# A nanobody on the helical face of FliS

The surface this nanobody covered belongs to the flagellar secretion chaperone FliS from Lautropia. It is a mostly helical patch, with leucine, methionine and isoleucine in the middle, charged residues around the rim and a loop at one end.

Target sequence: MFARMHRPSAAAYHAVEIESAVHHTDPHRLVEMLFDGAVTAVMKAGMALKQGNFAAKGESTSKAIRIIDEGLKASLDPSVGSISTNLGMLYDYMTQTLLQANLHNELEKYEEVERLLKDLRDAWQAIRPQVVKSPLYA

Starting nanobody (VHH): QVQLVETGGGLVQPGGSLRLSCTASGFTSNPPLRTWYRQAPGKQRELVAVIFSSLDYTNYTDSVRGRFTISRDNTKNMVYLQMNSLKPEDTAVYYCNVKGSKSWGQGTQVTVSS

The predicted pose of the binder on its target:
Amino acid sequence: MFARMHRPSAAAYHAVEIESAVHHTDPHRLVEMLFDGAVTAVMKAGMALKQGNFAAKGESTSKAIRIIDEGLKASLDPSVGSISTNLGMLYDYMTQTLLQANLHNELEKYEEVERLLKDLRDAWQAIRPQVVKSPLYA
Amino acid sequence: QVQLVETGGGLVQPGGSLRLSCTASGFTSNPPLRTWYRQAPGKQRELVAVIFSSLDYTNYTDSVRGRFTISRDNTKNMVYLQMNSLKPEDTAVYYCNVKGSKSWGQGTQVTVSS
């Protein structure tokens, strides 16, 4: 069965809400680089799948999962409540979706995670560095 | 408590090279990301480079991409910044850090001047 009953959307996240969820010790540029790295790894995994290069697909999938878990999710400040919890659940959805995409060679799942990451990155980039206050720039 | 020590700075002519080293200790667990920052006089501290401790991923700010290389030696708990083709605008105090730390070392001065 191929129908999806629910699709998470990054469109519900505003840049200010995402900024509020991130630890104050993680500068805006670092989080931006982590989004870029995750997007690139997901794109590479999808391209490798299209080419039938399953070893490269697996490597890029593992890289994307680790950047999301060890970078992006680890940047969340759990003390800020439901905003951080909800974004963490979205990251968990992404990593679980990537695992399924890798196990079953499902290009559409790679494309879904790529879209979600790009939307979050775009929302994050909409925050100009001068409005992101100390300590991120100390 | 995390303790960070930067070494390897100095005075160098434009086009020259330096290799910075970072020793970090006091972790309760191995931090996943290690970083280099720099702060020029009168400017805010800026991120220069990032490396994962156990994943093959590095990234750089645009102004140093292609000239600087971040690397690590996990057995020595060391992170390095190889700085090639140095320019006067690279003059700054360089700091290493780990993701999540509020503590900073004293940094190491890099001066690029003829």

Every structure and outcome here was computed, and none was tested experimentally. Numbering runs sequentially along each chain, without an antibody scheme. Each step made substitutions in the baseline, the best nanobody up to that point.

## CDR1 and the helical face

The first step was L33→V in CDR1, where the leucine rested against target L34. In silico, affinity improved over the starting design. The valine only grazed target E70, while binder K99 moved its backbone hydrogen bond from target A74 to G71. The shorter side chain may have let the nanobody settle differently, and V33 joined the baseline.

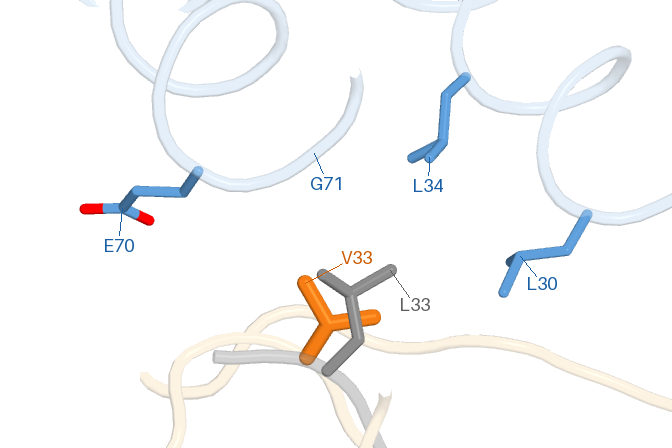
L33→V near target L30, L34, E70 and G71, with the old side chain gray, the new one orange and target residues blue. Each close-up shows one of several predicted models, with close polar atoms joined by dashes; only those that persist from model to model count as bonds in the text.

## CDR2 and CDR3, from rim to rim

Next came D56→W, at a CDR2 residue that made a backbone hydrogen bond with target K63. Predicted binding fell sharply, and the substitution was dropped. No reliable pose emerged, so one can only suspect that this spot suited a small, negative side chain better than a bulky ring.

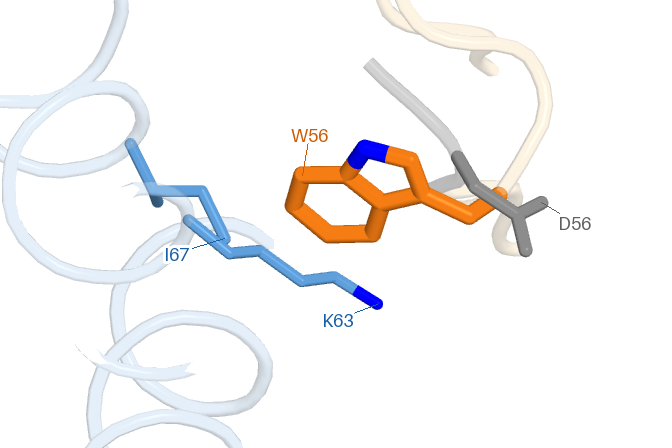
D56→W laid onto the earlier pose, beside target K63 and I67.

V50→E/K102→L changed a CDR2 valine that lay against target L30 and a CDR3 lysine that touched target T25. The predicted call was much weaker binding, so neither was kept. The complex could not be modelled with confidence. Burying a charge against leucine was plausibly costly, but the pair was never separated.

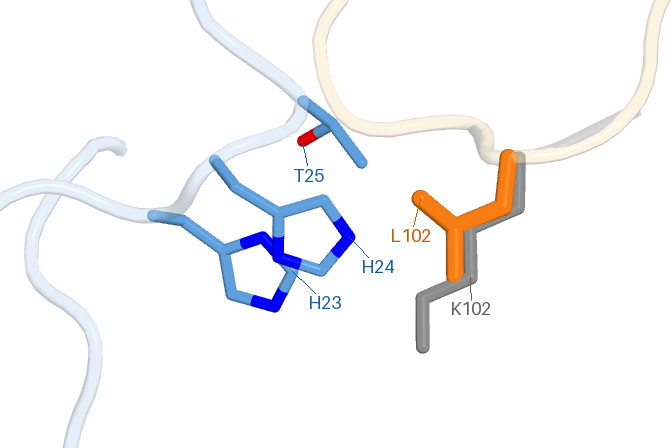
K102→L laid onto the earlier pose, near target H23, H24 and T25.

G100→R replaced a CDR3 glycine that just brushed target T25 and D26. Judged against the baseline, the modelled hold was looser, and glycine stayed. The arginine found no lasting partner despite the nearby aspartate, and binder K99 lost contact with target L30. The loop may have needed glycine's flexibility.

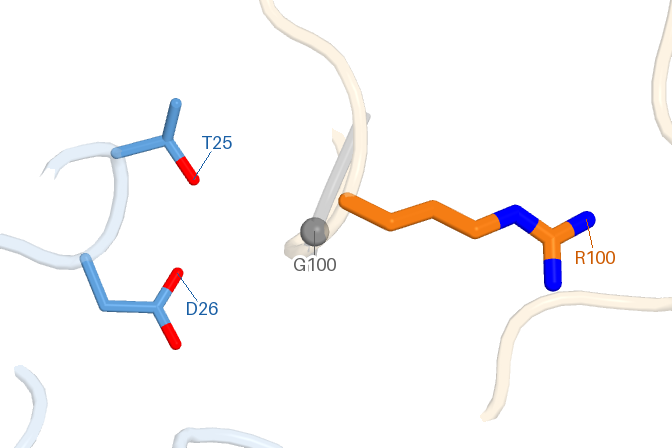
G100→R beside target T25 and D26.

## CDR2 across the helices

F52→D/D56→K altered a phenylalanine lying on target L34 and I67, along with the aspartate bonded to target K63. Introducing the pair greatly decreased predicted affinity, and it was discarded. With no trustworthy pose, two explanations remained open: a charge had replaced a ring on a hydrophobic patch, and a lysine had been placed near another lysine.

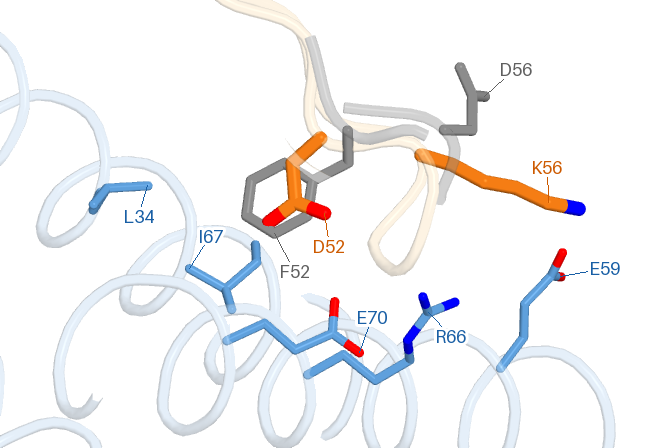
F52→D/D56→K laid onto the earlier pose, with target L34, E59, R66, I67 and E70.

The following step was S54→A/Y57→R. The serine hydrogen-bonded to target R66, while the tyrosine bonded to the backbone of target M33 and leaned on G37, K63 and I67. Computed affinity declined steeply, leaving the baseline unchanged. The variant had no dependable pose. Both hydroxyls and an aromatic ring had gone at once, so this step could not apportion the loss.

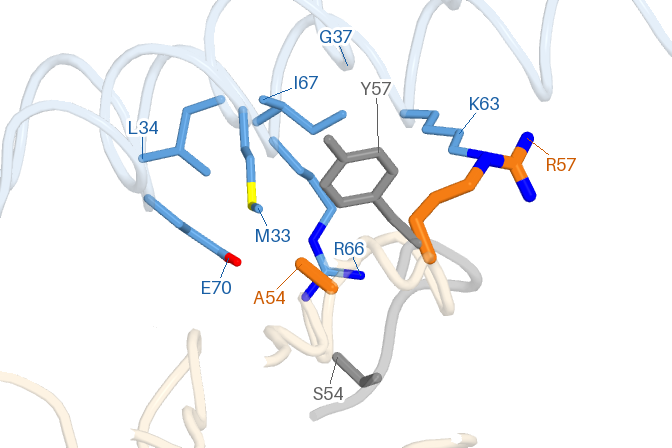
S54→A/Y57→R laid onto the earlier pose, with target M33, L34, G37, K63, R66, I67 and E70.

P31→R/L55→V combined a CDR1 proline that had no steady target contact with a CDR2 leucine touching target K63, R66 and I67. The predicted outcome was a large improvement, and both entered the baseline. R31 made no steady contact either, and V55 kept K63 and R66 but let go of I67. Binder S54 traded a hydrogen bond to target R66 for one to E70, and binder Y57 came off K63. CDR2 may have seated better, or losing proline may have relaxed CDR1; neither substitution was tried alone.

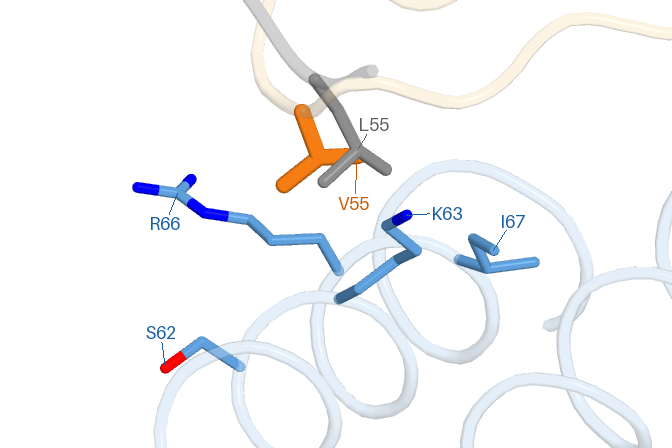
L55→V among target S62, K63, R66 and I67.

S54→K then replaced the serine that now bonded to target E70. The predicted call was a major reduction in binding, so serine remained. The lysine did not pair with E70 and instead lay against target R66. It probably paid twice, losing a hydrogen bond and bringing two positive charges together.

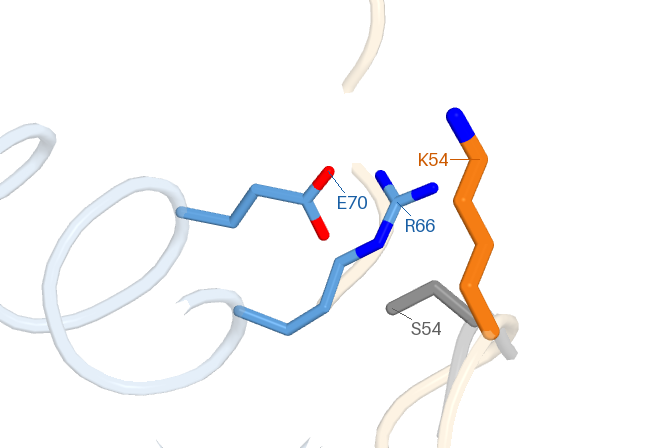
S54→K with target R66 and E70.

Y57→R returned on its own, at the tyrosine that bonded to the backbone of target M33 and covered G37 and I67. The modelled hold was far looser than the baseline's, and the variant was set aside. No convincing pose was found. Arginine alone was therefore enough to do the damage here, perhaps because a flexible, charged chain could not stand in for a flat ring against the helix.

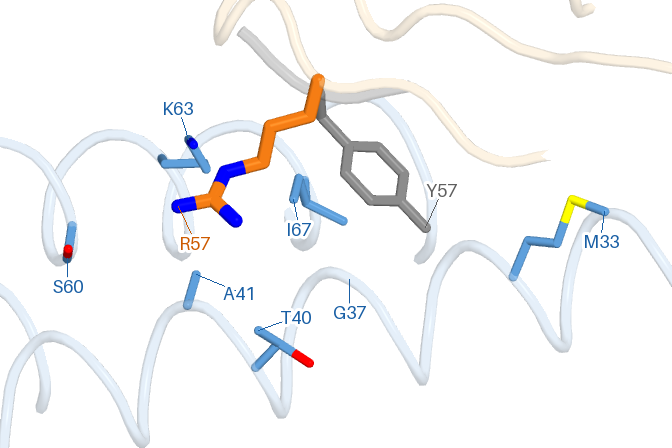
Y57→R laid onto the earlier pose, with target M33, G37, T40, A41, S60, K63 and I67.

## The hydrophobic center and CDR3

F52→N/K99→H changed the ring on target L34 and I67 together with a well-connected CDR3 lysine. K99 formed a salt bridge with target D26, hydrogen-bonded to S75 and the G71 backbone, and touched L30. The pair cut predicted affinity drastically and was not kept. The model offered no reliable pose. As before, a polar residue at 52 accompanied a large loss, though the histidine could have contributed.

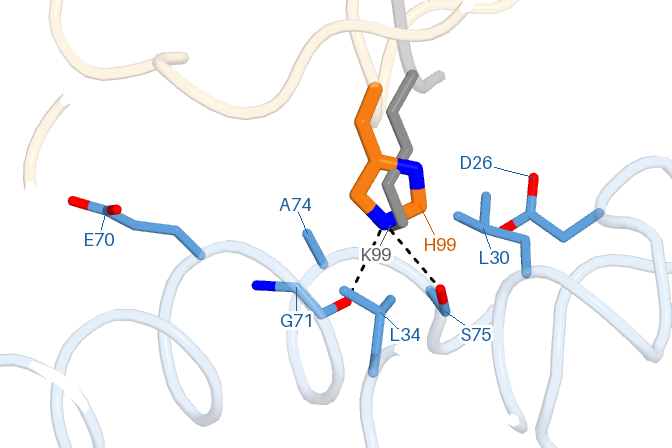
K99→H with target D26, L30, L34, E70, G71, A74 and S75.

K99→L addressed the same lysine alone, with its salt bridge and two hydrogen bonds. In silico, affinity rose, and L99 joined the baseline. The leucine gave up all those polar bonds and nestled against target D26, L30, G71 and A74. Binder T35 gained contact with target L30, and the backbone of binder G100 now hydrogen-bonded to D26. Nonpolar packing apparently suited this site better, perhaps because the lysine's bonds had barely repaid the cost of stripping water from its charge.

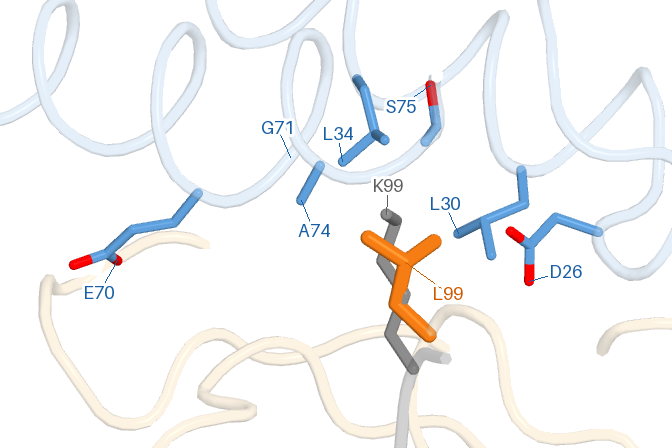
K99→L with target D26, L30, L34, E70, G71, A74 and S75.

## The CDR2 strand

N59→Y enlarged an asparagine that sat against target M33. The predicted outcome was a steep decline, and asparagine was retained. The tyrosine kept M33 and added packing and a hydrogen bond with target R29, while binder Y57 regained target K63. However, binder P32, T35 and L47 lost their contacts with target E70, L30 and M33, respectively. The ring may have propped the nanobody away from the central patch.

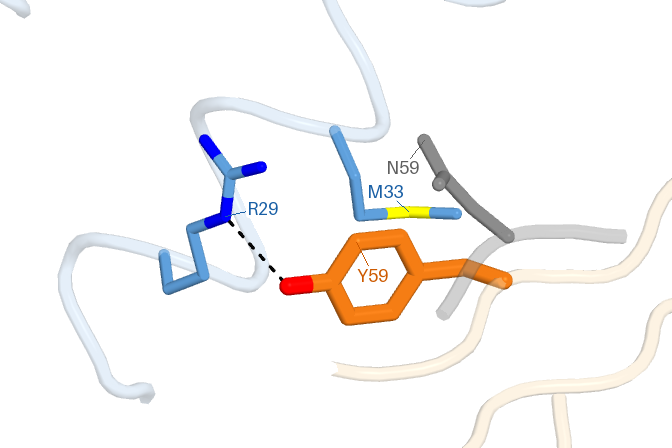
N59→Y beside target R29 and M33.

D56→Y revisited the aspartate with the backbone bond to target K63. The predicted call was reduced binding, so D56 stayed. The backbone bond survived, and the contacts did not explain the decline. Tyrosine, tryptophan and lysine all removed a negative charge near K63 and added size, either of which could have mattered.

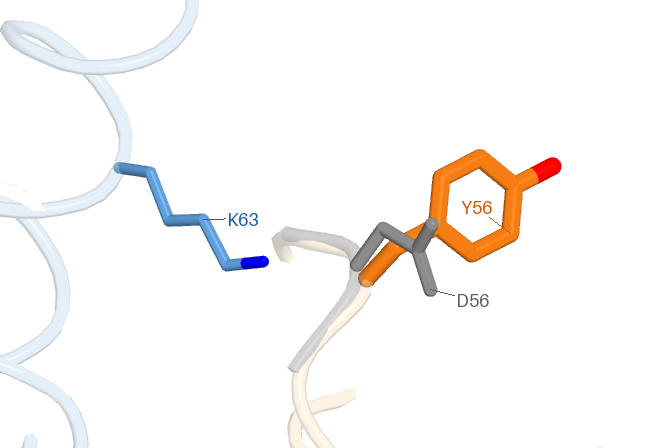
D56→Y next to target K63.

Y57→F removed only the hydroxyl from a tyrosine that by now bonded to the backbones of target M33 and G37 and covered G37 and I67. The modelled hold was looser, and tyrosine was kept. Phenylalanine preserved the packing but made neither hydrogen bond. Together with the arginine result, this suggested that both ring and hydroxyl were useful.

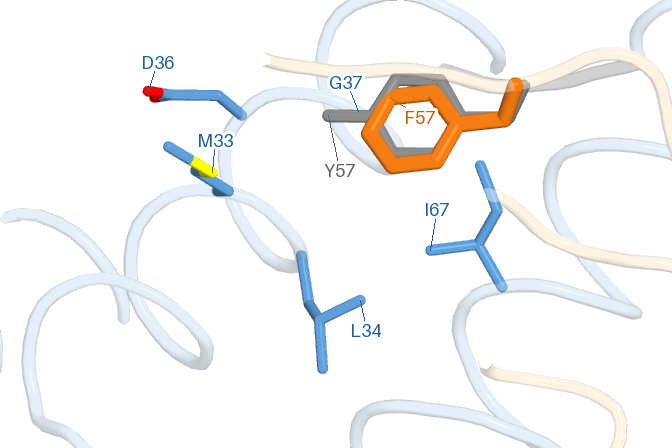
Y57→F with target M33, L34, D36, G37 and I67.

## CDR3 at the target's loop

G100→E/S101→A changed the glycine whose backbone bonded to target D26 and a serine that skimmed target T25. Predicted affinity dropped heavily, and the pair was dropped with it. E100 made no steady contact, A101 still skimmed T25, and binder L99 lost D26. Repulsion from D26 was possible, but arginine had also fared poorly at 100, which pointed toward a need for glycine. The alanine's share was unresolved.

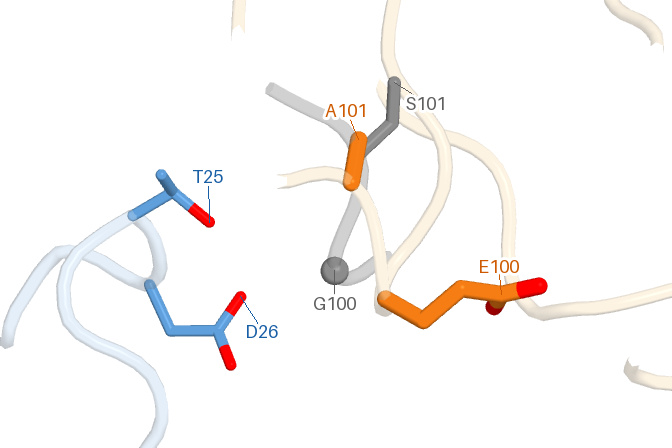
G100→E/S101→A beside target T25 and D26.

## What this surface asks for

The best design carried P31→R/L33→V/L55→V/K99→L. It had a confidently modelled interface and was predicted to bind far better than the start.

Final nanobody: QVQLVETGGGLVQPGGSLRLSCTASGFTSNRPVRTWYRQAPGKQRELVAVIFSSVDYTNYTDSVRGRFTISRDNTKNMVYLQMNSLKPEDTAVYYCNVLGSKSWGQGTQVTVSS

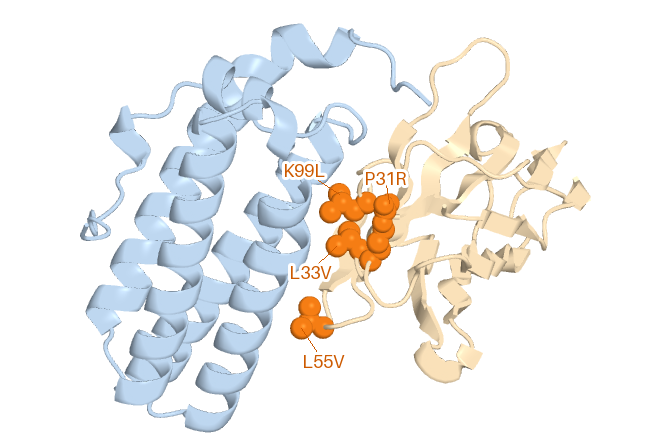
The whole final complex, with the target pale blue, the binder pale orange and side chains that differ from the start as orange spheres.

The predictions favored nonpolar cover over target L30, M33, L34 and I67, supplied by binder L47, V50, F52, Y57 and L99. Leucine at 99 outperformed even a salt-bridged lysine. Polar replacements at 50 and 52 looked risky, though they were only tested in pairs.

Around that center, the models favored well-placed hydrogen bonds: tyrosine at 57 reaching the target's M33 and G37 backbones, serine at 54 meeting target E70, and glycine at 100 offering its backbone to target D26. Modest side chains suited the edges, with valine at 33, aspartate at 56, asparagine at 59, and valine at 55 in combination with R31.

The predictions argued against positive charge at binder positions 54 and 57, large rings at 56 and 59, and long, charged replacements for G100. A new contact at the rim was a poor trade when it came with lost packing in the center.